Researcher: The surface this antibody Fv covers is a stretch of strands, loops and helix on a RelE/ParE family toxin, part of a type II toxin-antitoxin system from Enterobacterales.

The target: MFELLYHPEAAEEVEDLPGALRGKMARLLDQLEQRGNGLRYPLTRPVRDSLFELRASGSDIARTLFVFQKGKRIYILRCFVKKGDKTPPPEIELALKRLEDMTHG

The starting antibody: VH: QVQLVQSGAEVKKPGASVKVSCKASGYKFRTSSINWVRQAPGQGLEWMGWIIPIFGNADYAQKVQGRVTMTADTSTSTAYMDLRSLRSDDTAVYYCARIGGVENDGALDVWGQGTTVTVSS VL: DIVMTQTPLSLSVTPGQPASISCKSSQSLVFDDGETSLYWYLQKPGQPPQLLIYEASKRVSGVPDRFSGSGSGTDFTLKISRVEAEDVGIYYCMQGANIQITFGQGTKVEIK

Backbone model:
């Protein structure tokens, strides 16, 4: 079992997802906690840098950006509703900034 | 410009170890994954594992699990791959490569020049 | 692991003639939103692999338009409309859908 470490703003972003997307994302986060790097395509994919995305689909698409750490820990960094086929660069930049905030002494 | 520069060729005997270095420049090394891929003579590409430098977190291919350690030094922007208990079938060119940027998510877009490791008795 | 299978493993082509390489994956590489985690590389003699095609069909900047990628699901194709001497080398497909990256066996392209 993995431990999910939420950036405070990422936790709020998950809670603020619209109705059905929130429920789907919550279930995927539970699966990520149970399976970690065993959770695979199509539910997760590598994106850029060290980031992975957790993918909740429907009429809109929600994404949660995360990074694996040692000791079966996972940083949850950003959650958003996505349009298009690529995660926009500002989302990547925000997630990496939050990673630095959580790991910077 | 983004660049990965690897250490020089190595000749080893069976049972020895080898440590290949991969020095990165031109991008933010600390938060970008480095993958290791090898190619035996006349053979295809074989993924060996990856490392996230900021945490030193690594994951390895099943074939080399238990014999390989991947590390990173963020102060020198250098990744390392240490392969132990060498066998003749570990003779290969070893590459480091990074995961790509905005246009090519998930691709290995920049590769080191390769390091030839020869294991012979 | 996602198994990647290339055919043919070797091609000998008359200059100026087309070439076609098939890559088949053991699982779909296409996500619900149409994103595709399939990539093509060329390894020229004595060089590391170089990325040619990302997302199954998109050319990397600087790659000649004689290279085209297509396919969906589990079946993908790289086509070279007119093979030139500089296109000689080994072509690999790769999946990046999972942490564990896998490559096809490679297709060696030679000039007759």
């Amino acid at each position: 079992m993995f431990e999910l470490l939420y950036h405070p703003e990422a936790a709020e972003e998950v809670e603020d997802l619209p109705g059905a997307l929130r429920g789907k994302m919550a279930r995927l986060l539970d699966q990520l906690e149970q399976r970690g790097n065993g959770l695979r395509y199509p539910l997760t994919r590598p994106v850029r840098d060290s980031l992975f995305e957790l993918r909740a689909s429907g009429s809109d698409i929600a994404r949660t950006l995360f990074v694996f750490q040692k000791g079966k820990r996972i940083y949850i960094l950003r959650c958003f509703v996505k349009k298009g086929d690529k995660t926009p660069p500002p989302e990547i930049e925000l997630a990496l900034k939050r990673l630095e905030d959580m790991t910077h002494g | 410009q983004v660049q990965l520069v690897q250490s020089g060729a190595e000749v080893k005997k069976p049972g020895a170890s080898v440590k290949v270095s991969c020095k990165a420049s031109g991008y933010k090394f600390r938060t970008s994954s480095i993958n290791w891929v090898r190619q035996a003579p006349g053979q295809g590409l074989e993924w060996m594992g990856w490392i996230i430098p900021i945490f030193g977190n690594a994951d390895y291919a099943q074939k080399v699990q238990g014999r390989v350690t991947m590390t990173a030094d963020t102060s020198t922007s250098t990744a390392y791959m240490d392969l132990r208990s060498l066998r003749s079938d570990d003779t290969a060119v070893y590459y480091c490569a990074r995961i790509g940027g905005v246009e090519n998510d998930g691709a290995l877009d920049v590769w080191g020049q390769g390091t030839t490791v020869t294991v012979s008795s | 692991d996602i198994v990647m299978t290339q055919t043919p493993l070797s091609l000998s082509v008359t200059p100026g003639q087309p070439a076609s390489i098939s890559c088949k994956s053991s699982q779909s590489l296409v996500f619900d939103d149409g994103e595709t985690s399939l990539y093509w590389y060329l390894q020229k003699p004595g060089q590391p692999p170089q990325l040619l095609i990302y997302e199954a069909s998109k050319r990397v900047s600087g790659v000649p338009d004689r290279f085209s990628g297509s396919g969906s699901g589990t079946d993908f194709t790289l086509k070279i409309s007119r093979v030139e001497a500089e296109d000689v080398g080994i072509y690999y497909c790769m999946q990046g859908a999972n942490i564990q990256i896998t490559f096809g066996q490679g297709t060696k392209v030679e000039i007759k």

Modeller: All structures and binding effects here are computed, not measured. H: and L: mark the antibody's heavy and light chains, each numbered sequentially; target residues have no prefix.

Researcher: Take S to H at position H:33 and F to L at H:55. The serine grazes D49 and S50; the phenylalanine lies against V67, F68, Q69, Y75, L99 and T103. Does the pair improve predicted binding, or is it a liability?

Modeller: A large predicted liability, with no reliable binding pose. Leucine may underfill that mostly hydrophobic patch, or histidine may crowd D49.

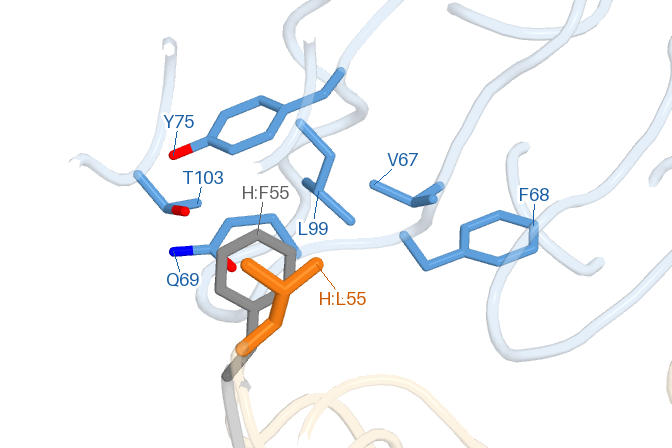
F to L at H:55 beside V67, F68 and Y75, with the old side chain gray, the new orange and target residues blue. Here and below, any dashes link polar atoms that lie close in one sampled model; only those that persist from model to model count as bonds in the text.

Researcher: Next, F to W at L:31, which contacts Y41, P42, R45 and R55, and D to Y at L:32, which brushes S57. Candidate and parent sequence should bind about equally: true or false?

Modeller: True, as modelled. Tryptophan keeps those partners and adds E53, and the new residues hydrogen-bond to the P42 and R55 backbones. Losses elsewhere, including L:D33's salt bridge to K82, may offset that. Neither change is kept.

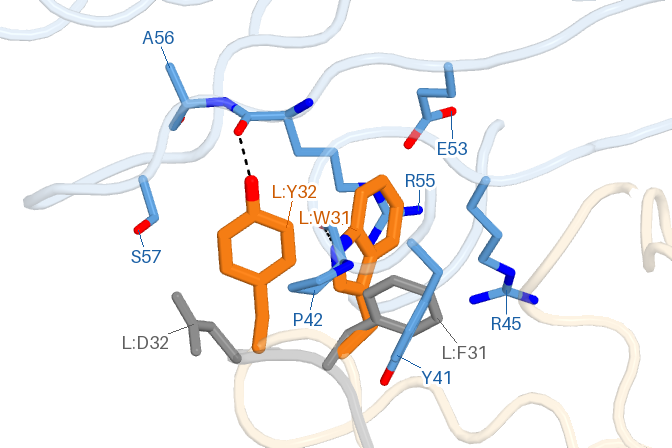
F to W at L:31 and D to Y at L:32, near P42, R55 and S57.

Researcher: H:I99 and H:G100 just reach R48 and D49. Is I to D at H:99 with G to A at H:100 a predicted improvement?

Modeller: No, a large step backward, with no dependable pose. Aspartate might repel D49, or the loop may need glycine's flexibility.

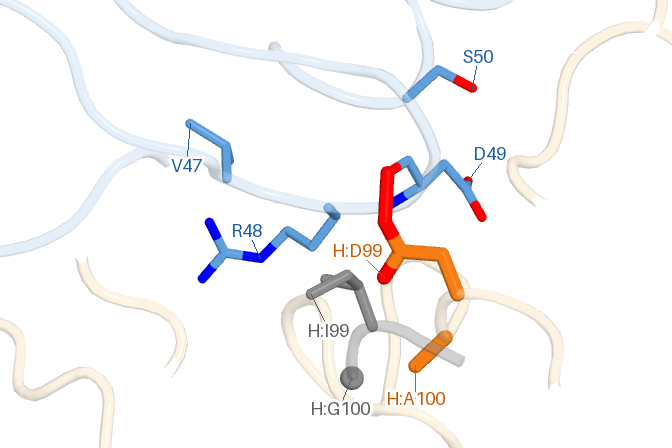
I to D at H:99 and G to A at H:100, near R48 and D49.

Researcher: Tell me what I to M at H:99, beside R48 and D49, and F to Y at L:31, against Y41, P42, R45 and R55, do to affinity.

Modeller: They raise predicted affinity, and this becomes the parent sequence. Tyrosine keeps the ring's contacts, while H:M99 and H:S33 gain backbone hydrogen bonds with D49. Methionine may seat the heavy loops better, though either change could be responsible.

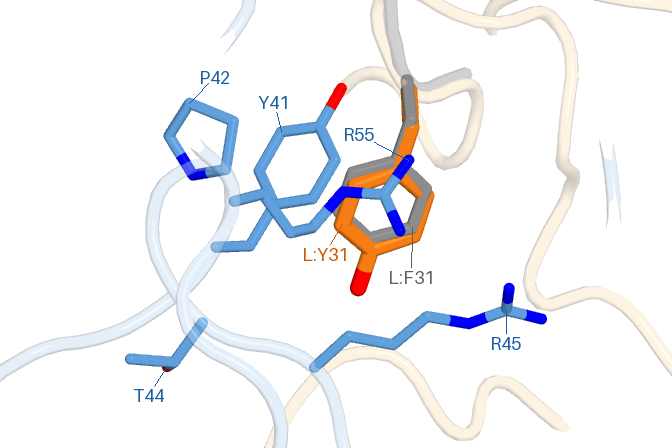
F to Y at L:31, with Y41, P42, R45 and R55.

Researcher: Now F to H at H:55, on the hydrophobic patch; V to Q at H:102, whose backbone bonds to R48; E to R at L:35, salt-bridged to R45, R55 and K82; and G to N at L:96, near P46. Will this engage the target more strongly?

Modeller: No, far less strongly in the prediction, and the pose is uncertain. Arginine among three positive residues is one plausible cause, a more polar ring at H:55 another.

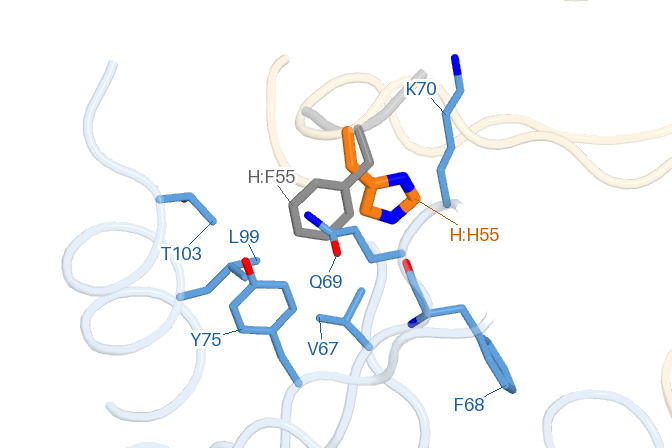
F to H at H:55, overlaid on the parent's pose near V67, F68 and Y75.

Researcher: Consider S to H at H:32 and M to Y at H:99, both contacting D49; V to Y at H:102, bonded to R48; and T to W at L:36, grazing R45. Is it correct that this outperforms the parent sequence?

Modeller: No, it is predicted to underperform badly. Histidine bonds to D49, but H:Y99 rests on P46 instead, and H:Y102 and L:W36 find no lasting partner. Hydrogen bonds to R48 and the D49 and F68 backbones disappear, suggesting that bulk displaces the loops.

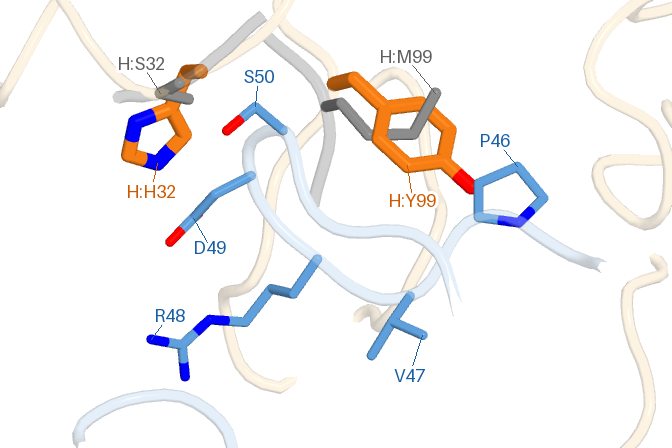
M to Y at H:99 and S to H at H:32, around P46 and D49.

Researcher: Take G to D at H:101 and E to D at H:103, which skim R48 and K86 respectively, with Y to E at L:31 and A to T at L:97, both against Y41. Improvement or liability?

Modeller: A severe computed liability, without a trustworthy pose. Losing the L:31 ring is a reasonable suspect, but it isn't isolated.

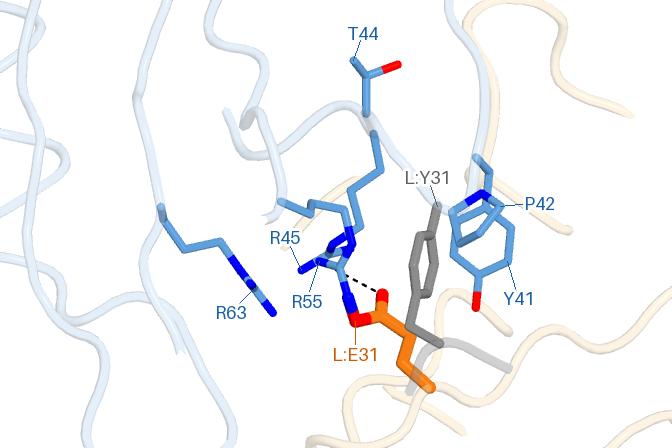
Y to E at L:31, among Y41, R45 and R55.

Researcher: Next, G to A at H:106, backbone-bonded to V47, and E to I at L:35, which pairs with R45, R55 and K82 but sits near E53. Binding stays about equal: true or false?

Modeller: False; predicted binding is better, and both changes carry forward. Alanine rests against P46 and V47, isoleucine against R45 and D85. Closer packing and relief from E53's repulsion may outweigh the lost salt bridges and backbone bond.

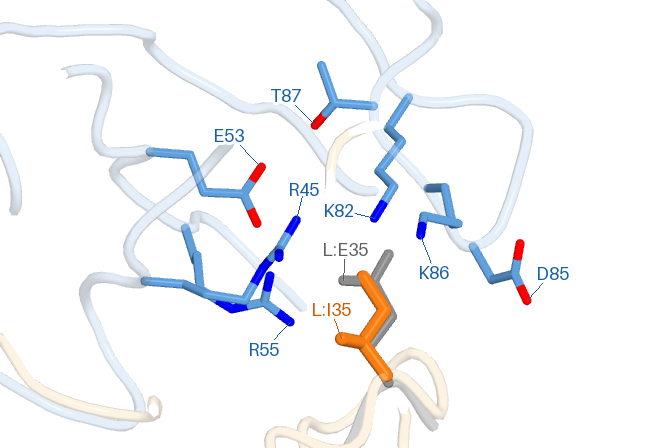
E to I at L:35, with R45, E53 and D85.

Researcher: Now N to H at H:104, which touches T87, P89 and I92; V to L at L:30, backbone-bonded to Y41; K to N at L:58, near K86; and G to L at L:96, scarcely reaching P46. Is this expected to improve on the parent sequence?

Modeller: Yes, a predicted improvement, and it becomes the parent sequence. L:L96 covers P46, histidine meets K86 and P89, L:L30 keeps its bond, and H:D105 gains a salt bridge to R45. Filling space by P46 and removing a positive charge near K86 may both help.

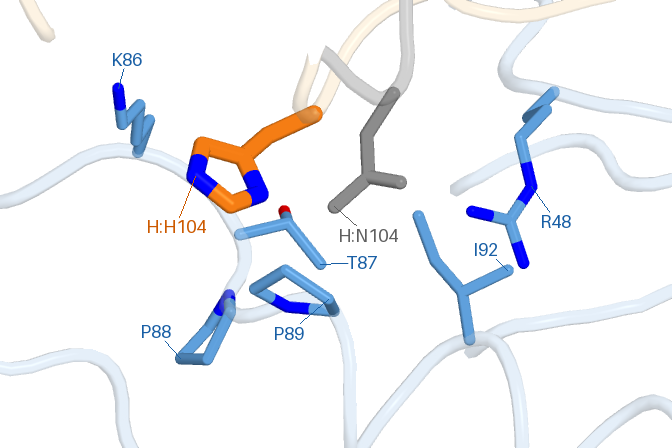
N to H at H:104, beside K86, T87 and P89.

Researcher: Tell me how affinity responds to R to N at H:30, which contacts E100, T103 and H104; G to A at H:100 and G to L at H:101, both near R48; and N to L at L:98, which contacts R40 and Y41's backbone.

Modeller: Computed affinity falls sharply, and no convincing pose emerges. Losing the E100 salt bridge or stiffening the glycine pair could contribute.

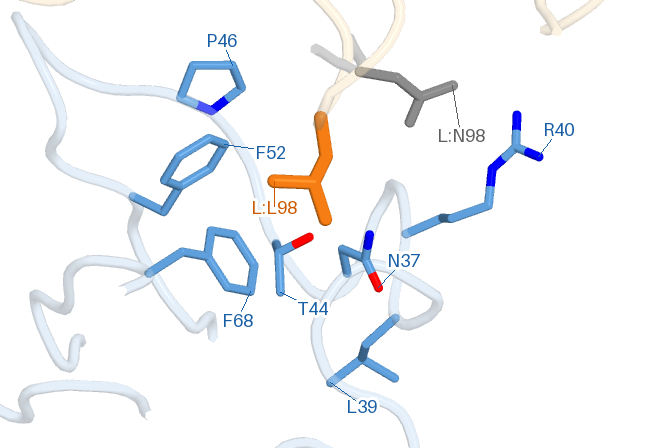
N to L at L:98, near R40, P46 and F52.

Researcher: Consider I to D at H:54, against T103; Y to W at L:31, against Y41 and its neighbours; D to N at L:33, paired with R55, R63 and K82; and N to R at L:98, against R40. Will engagement be stronger?

Modeller: No, much weaker as modelled, with the pose unresolved. Tryptophan is tolerated in an earlier candidate, so I suspect the others, perhaps neutralizing L:D33 or putting arginine beside R40.

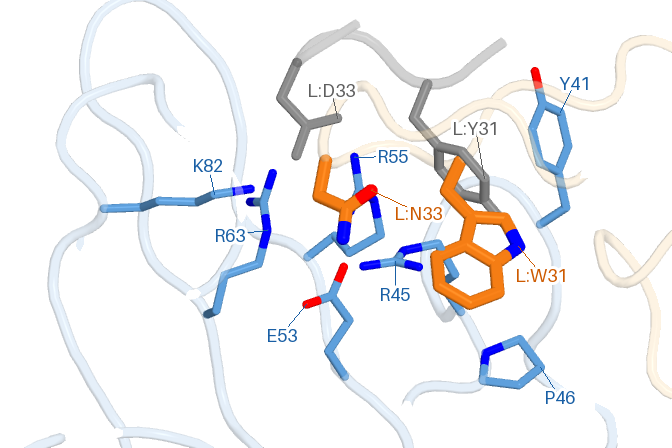
Y to W at L:31 and D to N at L:33, overlaid on the parent's pose near Y41, R55, R63 and K82.

Researcher: Take F to L at H:55, on the hydrophobic patch; M to I at H:99, on D49; Y to E at L:31, on Y41, P42, R45 and R55; and D to E at L:33, with its salt bridges. Is it correct that this candidate does better?

Modeller: No, it is predicted to do far worse. Leucine loses F68 and T103. L:E31 pairs with R45 and R55 but loses P42, while L:E33 keeps its bridges and H:I99 its backbone bond. Added salt bridges apparently don't compensate for the missing rings, though no change is isolated.

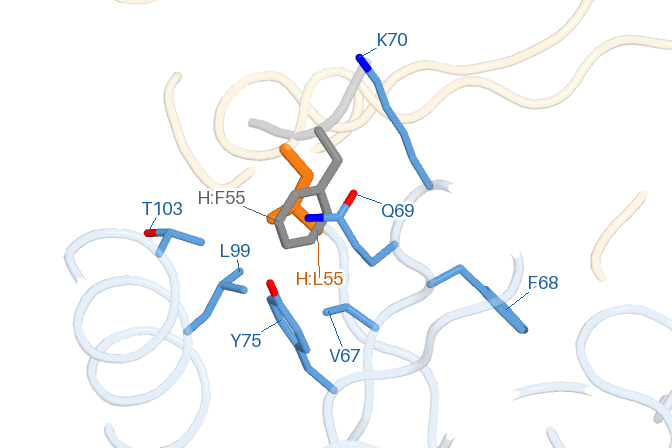
F to L at H:55, with F68, Y75, L99 and T103.

Researcher: Does D to E at H:105, paired with R45, plus Q to P at L:100, which has no regular partner, help or hurt?

Modeller: It hurts predicted binding. Glutamate keeps R45 and reaches K86, and proline makes no stable contact, so neither explains much directly. Proline may reshape its loop, since neighbouring L:I99 leaves F52.

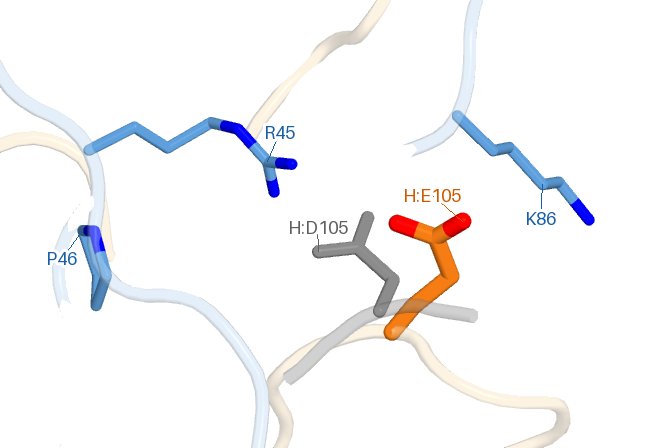
D to E at H:105, beside R45 and K86.

Researcher: Now G to D at H:101, near R48, with L to D at L:30, Y to E at L:31 and N to L at L:98, all three touching Y41. This matches the parent sequence: true or false?

Modeller: False; modelled binding is far worse, despite new salt bridges to R48, R45 and R55. L:D30 keeps its backbone bond, but L:31 loses P42, and L:98 and L:S28 each lose a hydrogen bond to Y41. Fit here seems to matter more than charge.

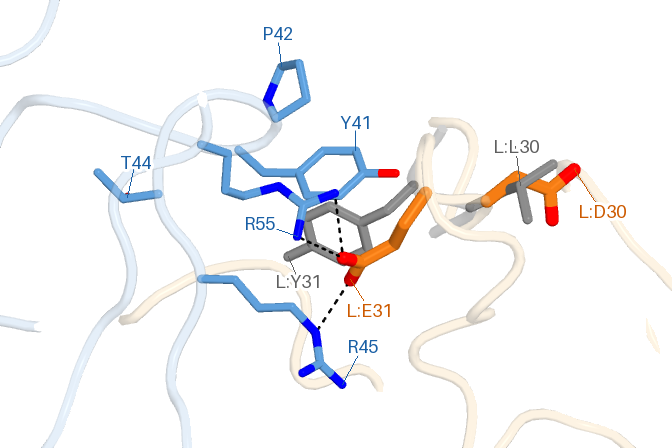
Y to E at L:31 and L to D at L:30, around Y41, R45 and R55.

Researcher: H:K28 now only skims E100, and H:G56 brushes K70. Is K to T at H:28 with G to D at H:56 a predicted improvement?

Modeller: No, roughly equal, so the parent sequence stays. Threonine has no consistent partner, and aspartate bonds to K70 through its backbone. Both side chains appear peripheral.

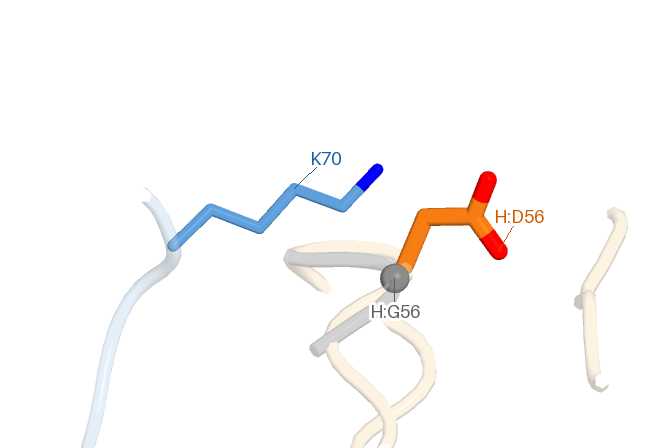
G to D at H:56, beside K70.

Researcher: Tell me what N to S at H:57, touching F68, Q69 and K70, and L to A at L:96, against P46, do to affinity.

Modeller: They lower predicted affinity. Serine keeps asparagine's contacts, whereas alanine hardly reaches P46, making lost leucine packing the likelier cause.

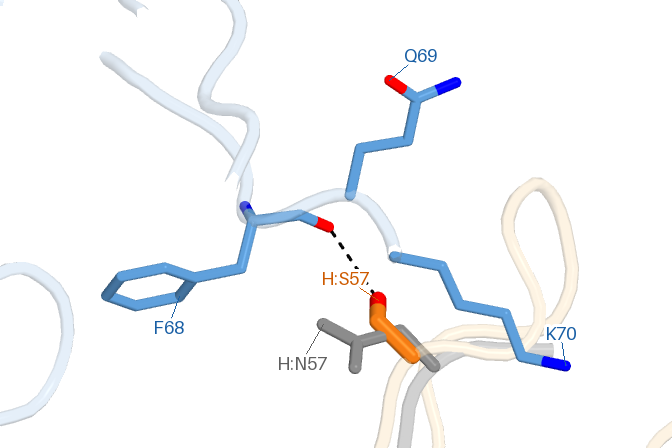
N to S at H:57, with F68, Q69 and K70.

Researcher: Which design comes out best?

Modeller: The one carrying H:M99, H:H104, H:A106, L:L30, L:Y31, L:I35, L:N58 and L:L96, predicted to bind far better than the start.

Its sequence: VH: QVQLVQSGAEVKKPGASVKVSCKASGYKFRTSSINWVRQAPGQGLEWMGWIIPIFGNADYAQKVQGRVTMTADTSTSTAYMDLRSLRSDDTAVYYCARMGGVEHDAALDVWGQGTTVTVSS VL: DIVMTQTPLSLSVTPGQPASISCKSSQSLLYDDGITSLYWYLQKPGQPPQLLIYEASNRVSGVPDRFSGSGSGTDFTLKISRVEAEDVGIYYCMQLANIQITFGQGTKVEIK

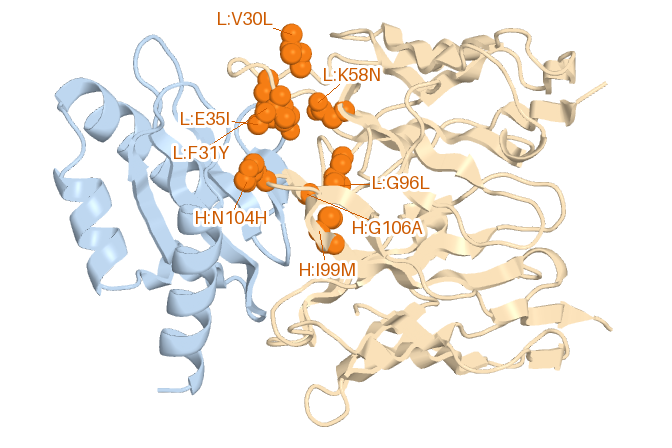
The whole final complex, target pale blue and binder pale orange, with side chains that differ from the start as orange spheres.

Researcher: What does this target want from a binder?

Modeller: The changes come in groups, so individual preferences are inferred. The predictions favor two aromatic anchors: phenylalanine at H:55 on the patch around F68 and Y75, and a ring such as tyrosine at L:31 against Y41 and P42. They favor nonpolar side chains at L:35, L:96 and H:106 along R45 to V47, and methionine at H:99 beside D49. They also favor keeping L:D33 facing R55, R63 and K82, H:R30 facing E100, and L:N98 bonded to Y41's backbone.

They argue against trading the L:31 ring for an acid, shrinking H:55, putting arginine at L:35 or L:98, crowding the heavy loops near D49, and replacing the glycines at H:100 and H:101.